# An antibody on a bacterial DUF7710 protein

The antibody covered a mixed surface of its target, a bacterial DUF7710 domain-containing protein. The site ran from the N-terminal loop across nonpolar strand residues to an acidic loop and the helix beyond it.

Target sequence: MNQTDAVWVFHGADARFASAVFRERSQAIAWIERHALSGVLTVYPLDISVYDWALANGHFKPKSQAQSEARFIGAFSSAAQAHLHFENGRAE

Starting antibody Fv: VH: QVQLVQSGAEVKKPGSSVKVSCKASGGDAIYLSISWVRQAPGQGLEYLGYIIIYTGSTRYNQKFKGRVTITADKSTSTAYMELSSLRSEDTAVYYCARLPIGPLSESLDDYWGQGTMVTVSS VL: DVVMTQSPLSLPVTLGQPASISCRSSQSLDYDNLNTNLYWFQQRPGQSPRRLIYKASNRDSGVPDRFSGSGSGTDFTLKISRVEAEDVGVYYCMQSRSYPYTFGQGTKLEIK

Modelled complex:
Amino acid sequence: MNQTDAVWVFHGADARFASAVFRERSQAIAWIERHALSGVLTVYPLDISVYDWALANGHFKPKSQAQSEARFIGAFSSAAQAHLHFENGRAE
Amino acid sequence: QVQLVQSGAEVKKPGSSVKVSCKASGGDAIYLSISWVRQAPGQGLEYLGYIIIYTGSTRYNQKFKGRVTITADKSTSTAYMELSSLRSEDTAVYYCARLPIGPLSESLDDYWGQGTMVTVSS
Amino acid sequence: DVVMTQSPLSLPVTLGQPASISCRSSQSLDYDNLNTNLYWFQQRPGQSPRRLIYKASNRDSGVPDRFSGSGSGTDFTLKISRVEAEDVGVYYCMQSRSYPYTFGQGTKLEIK
């Protein structure tokens, strides 16, 4: 079966962890709207870390040794990841 | 400017293995992702997998799972593709290239190796 | 896997005339309203492929402006406004929306 290279992950405004993962952006938006949710919907690449993805696509280059160490890699996120902010089910 | 230079042509017997190298030079070569693509004589292009040289992270086309191994040597900015259990159908030109990785790719400079002919015959 | 279907597979063209190559995918290649994971490559005889178009409609640096790409969703077109002798070769579309990435069968452009 086809495997989507990315998924959409929702973090509620007061949530410690993500609450939903969707293959299609439109399905995520419909769910957020249906329940009037507040939070951030962010795309994540599949089977590649955000760090590796950012390197591979030229969105990031390490500027120091610290930026190649475990703590940095494990916490890495990139502004190049598409995301949508929601307030009460409405996109910002 | 980045340049991708591949190892020379190979003639192999069925059942053996081949390992093709792809040396990236120039620019920020160690940060490159390297994709492997093959083209059988008179045929189209077929994707094998990729590696990110800097981290060694790989992804394989499941059609070739178990037969293809992609590795890199960061110190020399060189990627390798090894194909095992060779059959006559594996006769092809093997390319390394910088191709988009995933749906969020921006404009990347287009780089292709010169190709490596691998011939599998008895 | 996403199937990429090109037409025509053989395209004889008179020098100076336009050429048009179609590529159709088995599923949408749109990621969002600004991003489409469709690429066009040219392979001249005896050479490695070279990318012409990225993200459906953006021409790579050094690619002549007679090449243009258009389309979205599942239907894409590569156009050459005035074919020149150096345009002989095989043209491939490629998608990067779903892994593994896949290519069309190729369209061989020849001068009549």

Every verdict on binding below came from a prediction, as did every structure, and none was measured. Each candidate was made from the running best and compared with it. Antibody residues carry the prefix H: (heavy) or L: (light) and are numbered sequentially along each chain; target residues have no prefix.

## The acidic residues and their nonpolar neighbours

The first candidate, H:R59V with L:Y31A, scored level with the start, which remained the running best. H:R59 had formed salt bridges with D5 and D47, and L:Y31 had rested against A6, W8 and V43. Neither smaller residue kept a steady contact, although L:L34 now reached W8. The contacts did not explain why such losses cost so little.

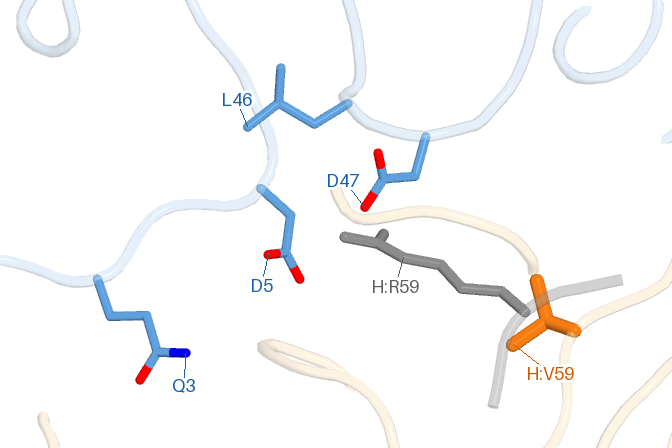
H:R59V beside target D5 and D47, with the old side chain gray, the new one orange and target residues blue. The close-ups each come from a single predicted structure, whose polar contacts are dashed; a bond that most other predictions lack is treated as absent in the text.

H:G102T, in CDR-H3, scored far above the start and became the running best. Glycine had only grazed D5, whereas threonine fitted against P45, I48 and W53. Its short, branched side chain probably covered nonpolar surface that glycine had left bare, outweighing a lost backbone hydrogen bond from H:I101 to N57.

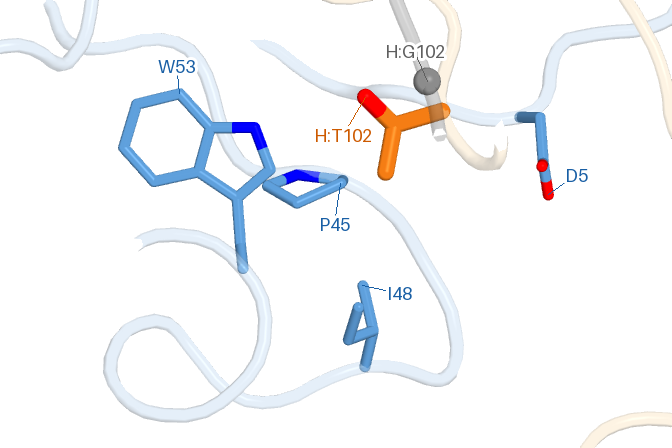
H:G102T among target D5, P45, I48 and W53.

With H:S57D, in CDR-H2, the design scored far below the running best. Serine had hydrogen-bonded to D52 on the target helix, and aspartate put a second negative charge beside it. Repulsion was the likely cause, and H:I52 also lost its packing against I48 and A56.

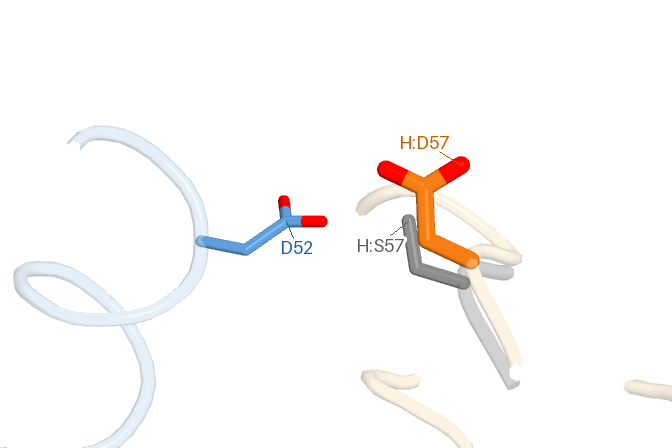
H:S57D next to target D52.

## The light-chain side of the interface

L:S98Q, in CDR-L3, scored below the running best. Serine had lain against Q3 and hydrogen-bonded to it, while glutamine merely brushed Q3 and D5. Both side chains are polar, but the shorter apparently had the better reach for this partner.

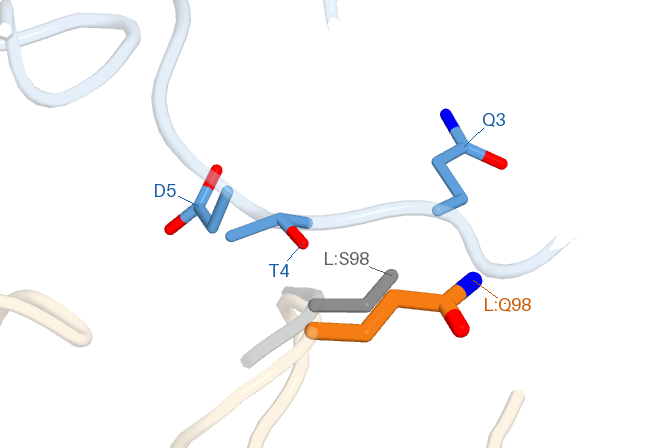
L:S98Q near target Q3, T4 and D5.

The CDR-L1 mutation L:Y31F scored above the running best and was carried forward. In this background tyrosine had packed only against V43; phenylalanine met A6 and W8 as well. Removing the hydroxyl may have let the ring settle more comfortably on these nonpolar strand residues.

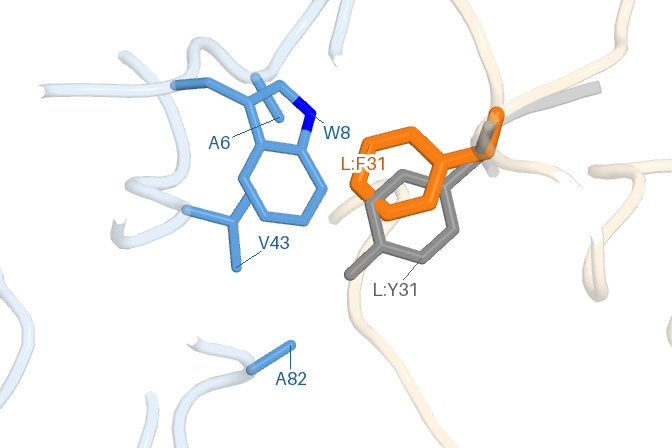
L:Y31F with target A6, W8, V43 and A82.

Together, L:N33D and L:N35G scored above the running best, and both were kept. L:N33 had hardly reached R25, but aspartate formed a salt bridge with it. Position L:35 made no steady contact before or after. The neighbouring L:D32 gained its own salt bridge to R25 and a hydrogen bond to W8, while L:R97 lost a bridge to E24. Charge pairing plausibly helped, and glycine may have let the loop adjust, but neither mutation was tested alone.

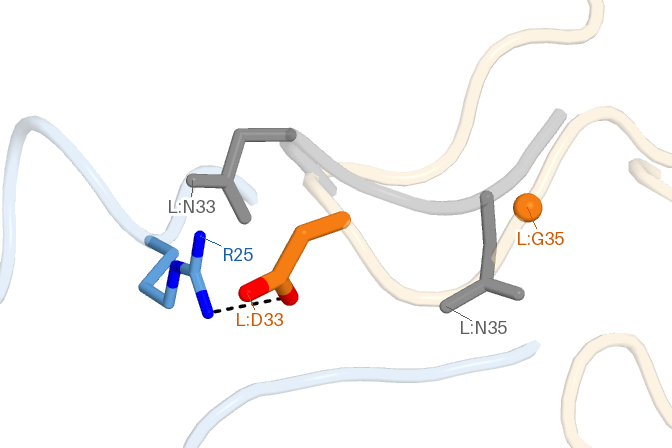
L:N33D and L:N35G shown with target R25.

## The nonpolar surface around W53 and V43

H:T102S scored about even with the running best, so threonine stayed. Serine gave up the packing against P45, I48 and W53 but hydrogen-bonded to W53, and H:Y50 came into contact with I48. These gains seemingly made up for the missing methyl group.

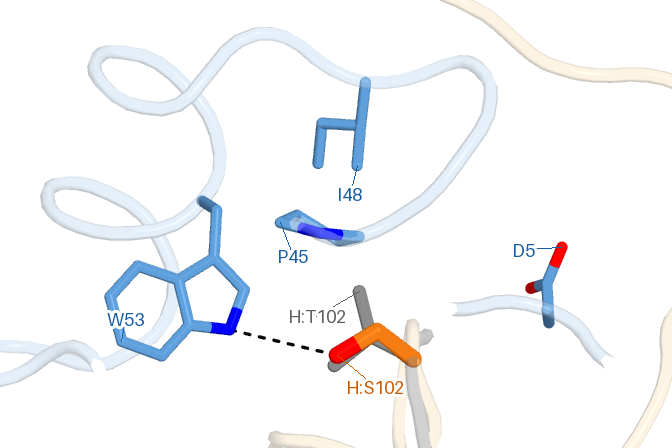
H:T102S among target D5, P45, I48 and W53.

A candidate carrying L:F31P scored below the running best. Phenylalanine had covered A6 and V43, whereas proline held no lasting contact, and nearby L:L34 left A82. Since alanine had been tolerated here in the first pair, proline's constraint on the backbone may have mattered alongside the loss of the aromatic ring.

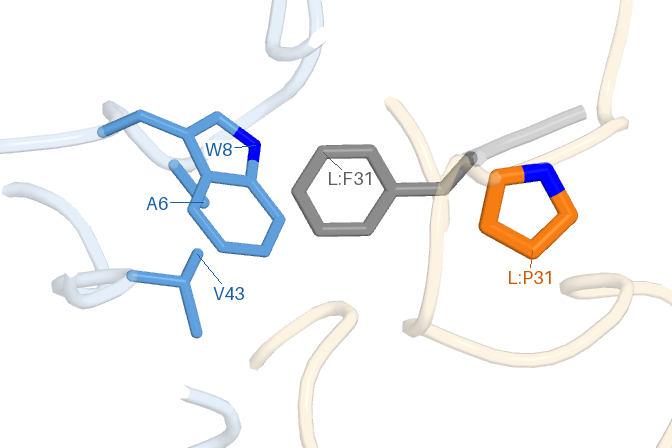
L:F31P beside target A6, W8 and V43.

## The heavy-chain loops along the helix

The double mutation H:Y54H and H:T55M scored below the running best. Histidine kept tyrosine's contact with L55 but lost P62 and the hydrogen bond to S68. Methionine added L55 to threonine's contacts with Y51 and D52, at the price of the hydrogen bond to D52. The extra packing apparently did not repay the losses, though the share of each mutation was unknown.

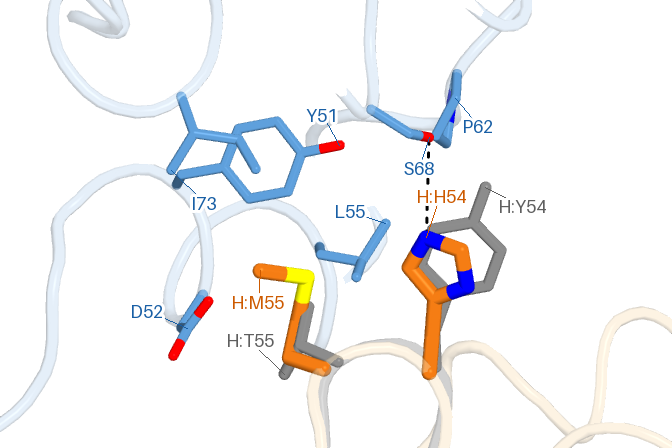
H:Y54H and H:T55M with target Y51, D52, L55, P62 and S68.

Pairing H:Y54V with L:Y101F also gave a candidate that scored below the running best. Valine only skimmed L55 and reached neither P62 nor S68, while phenylalanine lacked the hydroxyl that had let L:Y101 bond to D5. Either loss, or both, could have caused the decline.

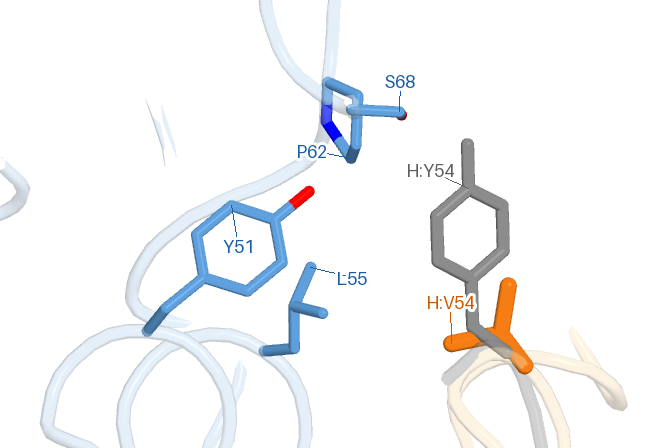
H:Y54V with target Y51, L55, P62 and S68.

H:S33A with H:T102N scored on a par with the running best, and neither was adopted. At H:33, both serine and alanine made only glancing contact with A56. Asparagine at H:102 kept P45, lost I48 and exchanged packing against W53 for a hydrogen bond to it, much as serine had.

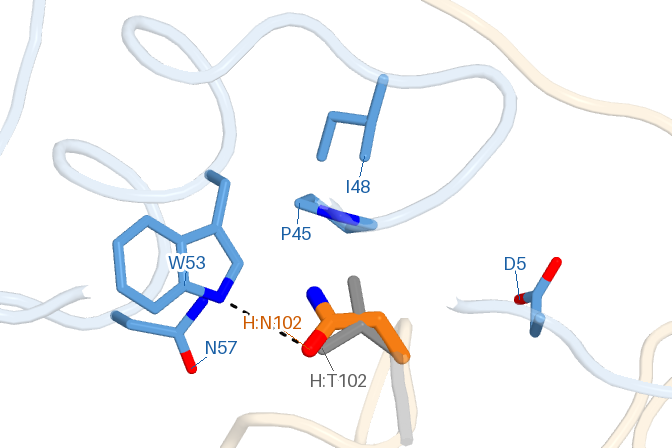
H:T102N among target P45, I48, W53 and N57.

H:L108Q scored neither clearly above nor below the running best, which stood. Leucine had been at the margin of A56 and N57, and glutamine made no steady contact, so there was probably little to lose.

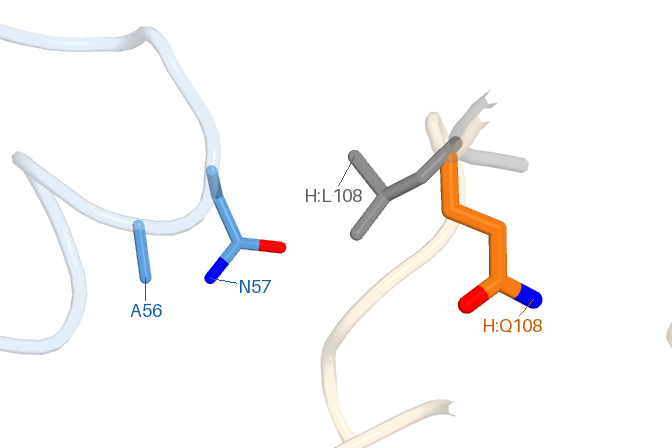
H:L108Q near target A56 and N57.

## Around D5 and the stretch from P45 to I48

When H:R59L was combined with H:L108P, the design scored far below the running best. Leucine still touched D47 but could not replace arginine's salt bridges to D5 and D47. Proline lost the marginal contacts at H:108, and H:R98 no longer bonded to the backbone of A56. Because the first candidate had shed the same salt bridges without a net penalty, distortion of CDR-H3 by proline may have contributed.

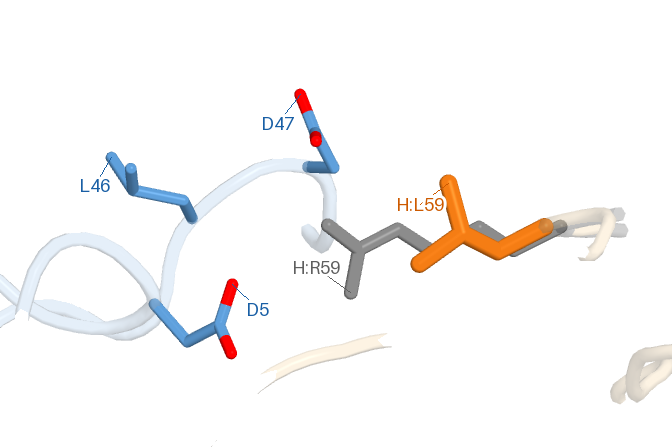
H:R59L beside target D5, L46 and D47.

L:Y99R scored below the running best. Where tyrosine had scarcely met D5, arginine packed against it, made a backbone hydrogen bond to it and bridged to both D5 and D47. However, H:R59 lost its bridge to D5, H:P103 left A6, and L:Q27 lost its hydrogen bond to Q3. The new arginine seemed to compete for acids that already had a partner.

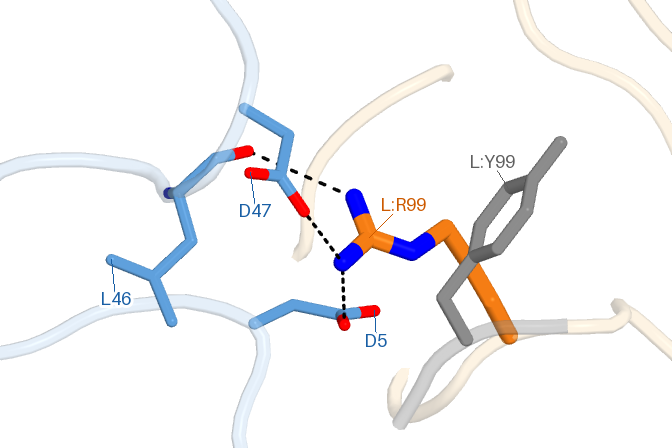
L:Y99R beside target D5, L46 and D47.

The H:R59K candidate scored below the running best as well. Lysine retained the charge and the bridge to D47, but not the bridge to D5. Arginine's broad guanidinium group probably spanned the two acids better, although that alone did not explain why valine had been tolerated in the first pair.

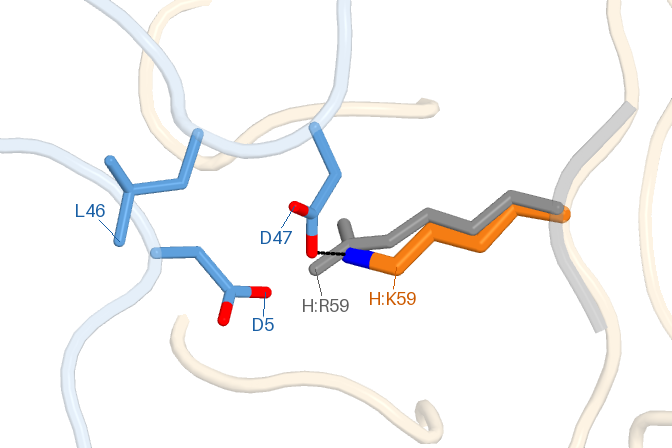
H:R59K beside target D5, L46 and D47.

On its own, H:T102N scored below the running best. Of threonine's three partners asparagine kept only P45, and this time it made no hydrogen bond to W53. That missing bond may account for the different outcome with H:S33A, though the contacts did not show how alanine could have helped.

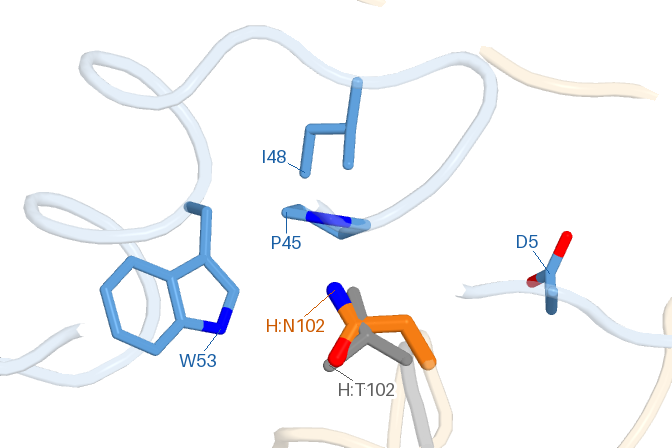
H:T102N among target D5, P45, I48 and W53.

## The interface as a whole

The best design overall carried H:G102T, L:Y31F, L:N33D and L:N35G. It scored far above the start, and its interface was predicted with confidence.

Final sequence: VH: QVQLVQSGAEVKKPGSSVKVSCKASGGDAIYLSISWVRQAPGQGLEYLGYIIIYTGSTRYNQKFKGRVTITADKSTSTAYMELSSLRSEDTAVYYCARLPITPLSESLDDYWGQGTMVTVSS VL: DVVMTQSPLSLPVTLGQPASISCRSSQSLDFDDLGTNLYWFQQRPGQSPRRLIYKASNRDSGVPDRFSGSGSGTDFTLKISRVEAEDVGVYYCMQSRSYPYTFGQGTKLEIK

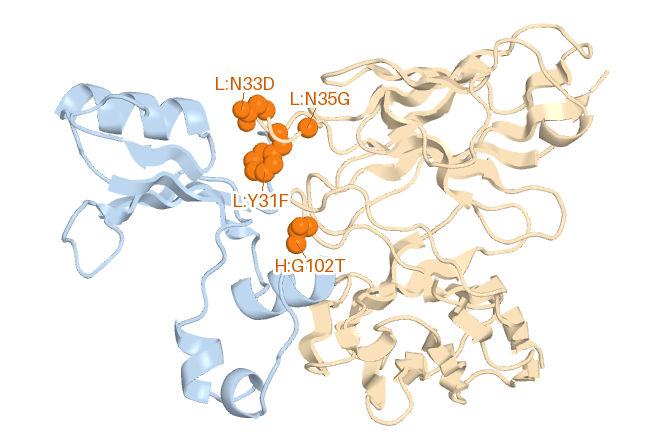
The final complex, with the target pale blue, the antibody pale orange and side chains that differ from the start as orange spheres.

The predictions favored a compact side chain at H:102 that engaged W53, either by packing, as threonine did, or by a hydrogen bond. They favored phenylalanine at L:31 over A6 and V43, and aspartates at L:32 and L:33 facing R25, accompanied by glycine at L:35. Small hydroxyl side chains suited H:57, opposite D52, and L:98, opposite Q3. Arginine was preferred to lysine at H:59, between D5 and D47. Paired mutations gave less direct support for keeping the hydrogen-bonding H:Y54, H:T55 and L:Y101.

The predictions disfavored a negative charge beside D52, a second arginine at the acidic pair, and proline at L:31 and possibly H:108. Added contacts were a poor guide to predicted binding when they came at the expense of existing hydrogen bonds or salt bridges at D5 and D52.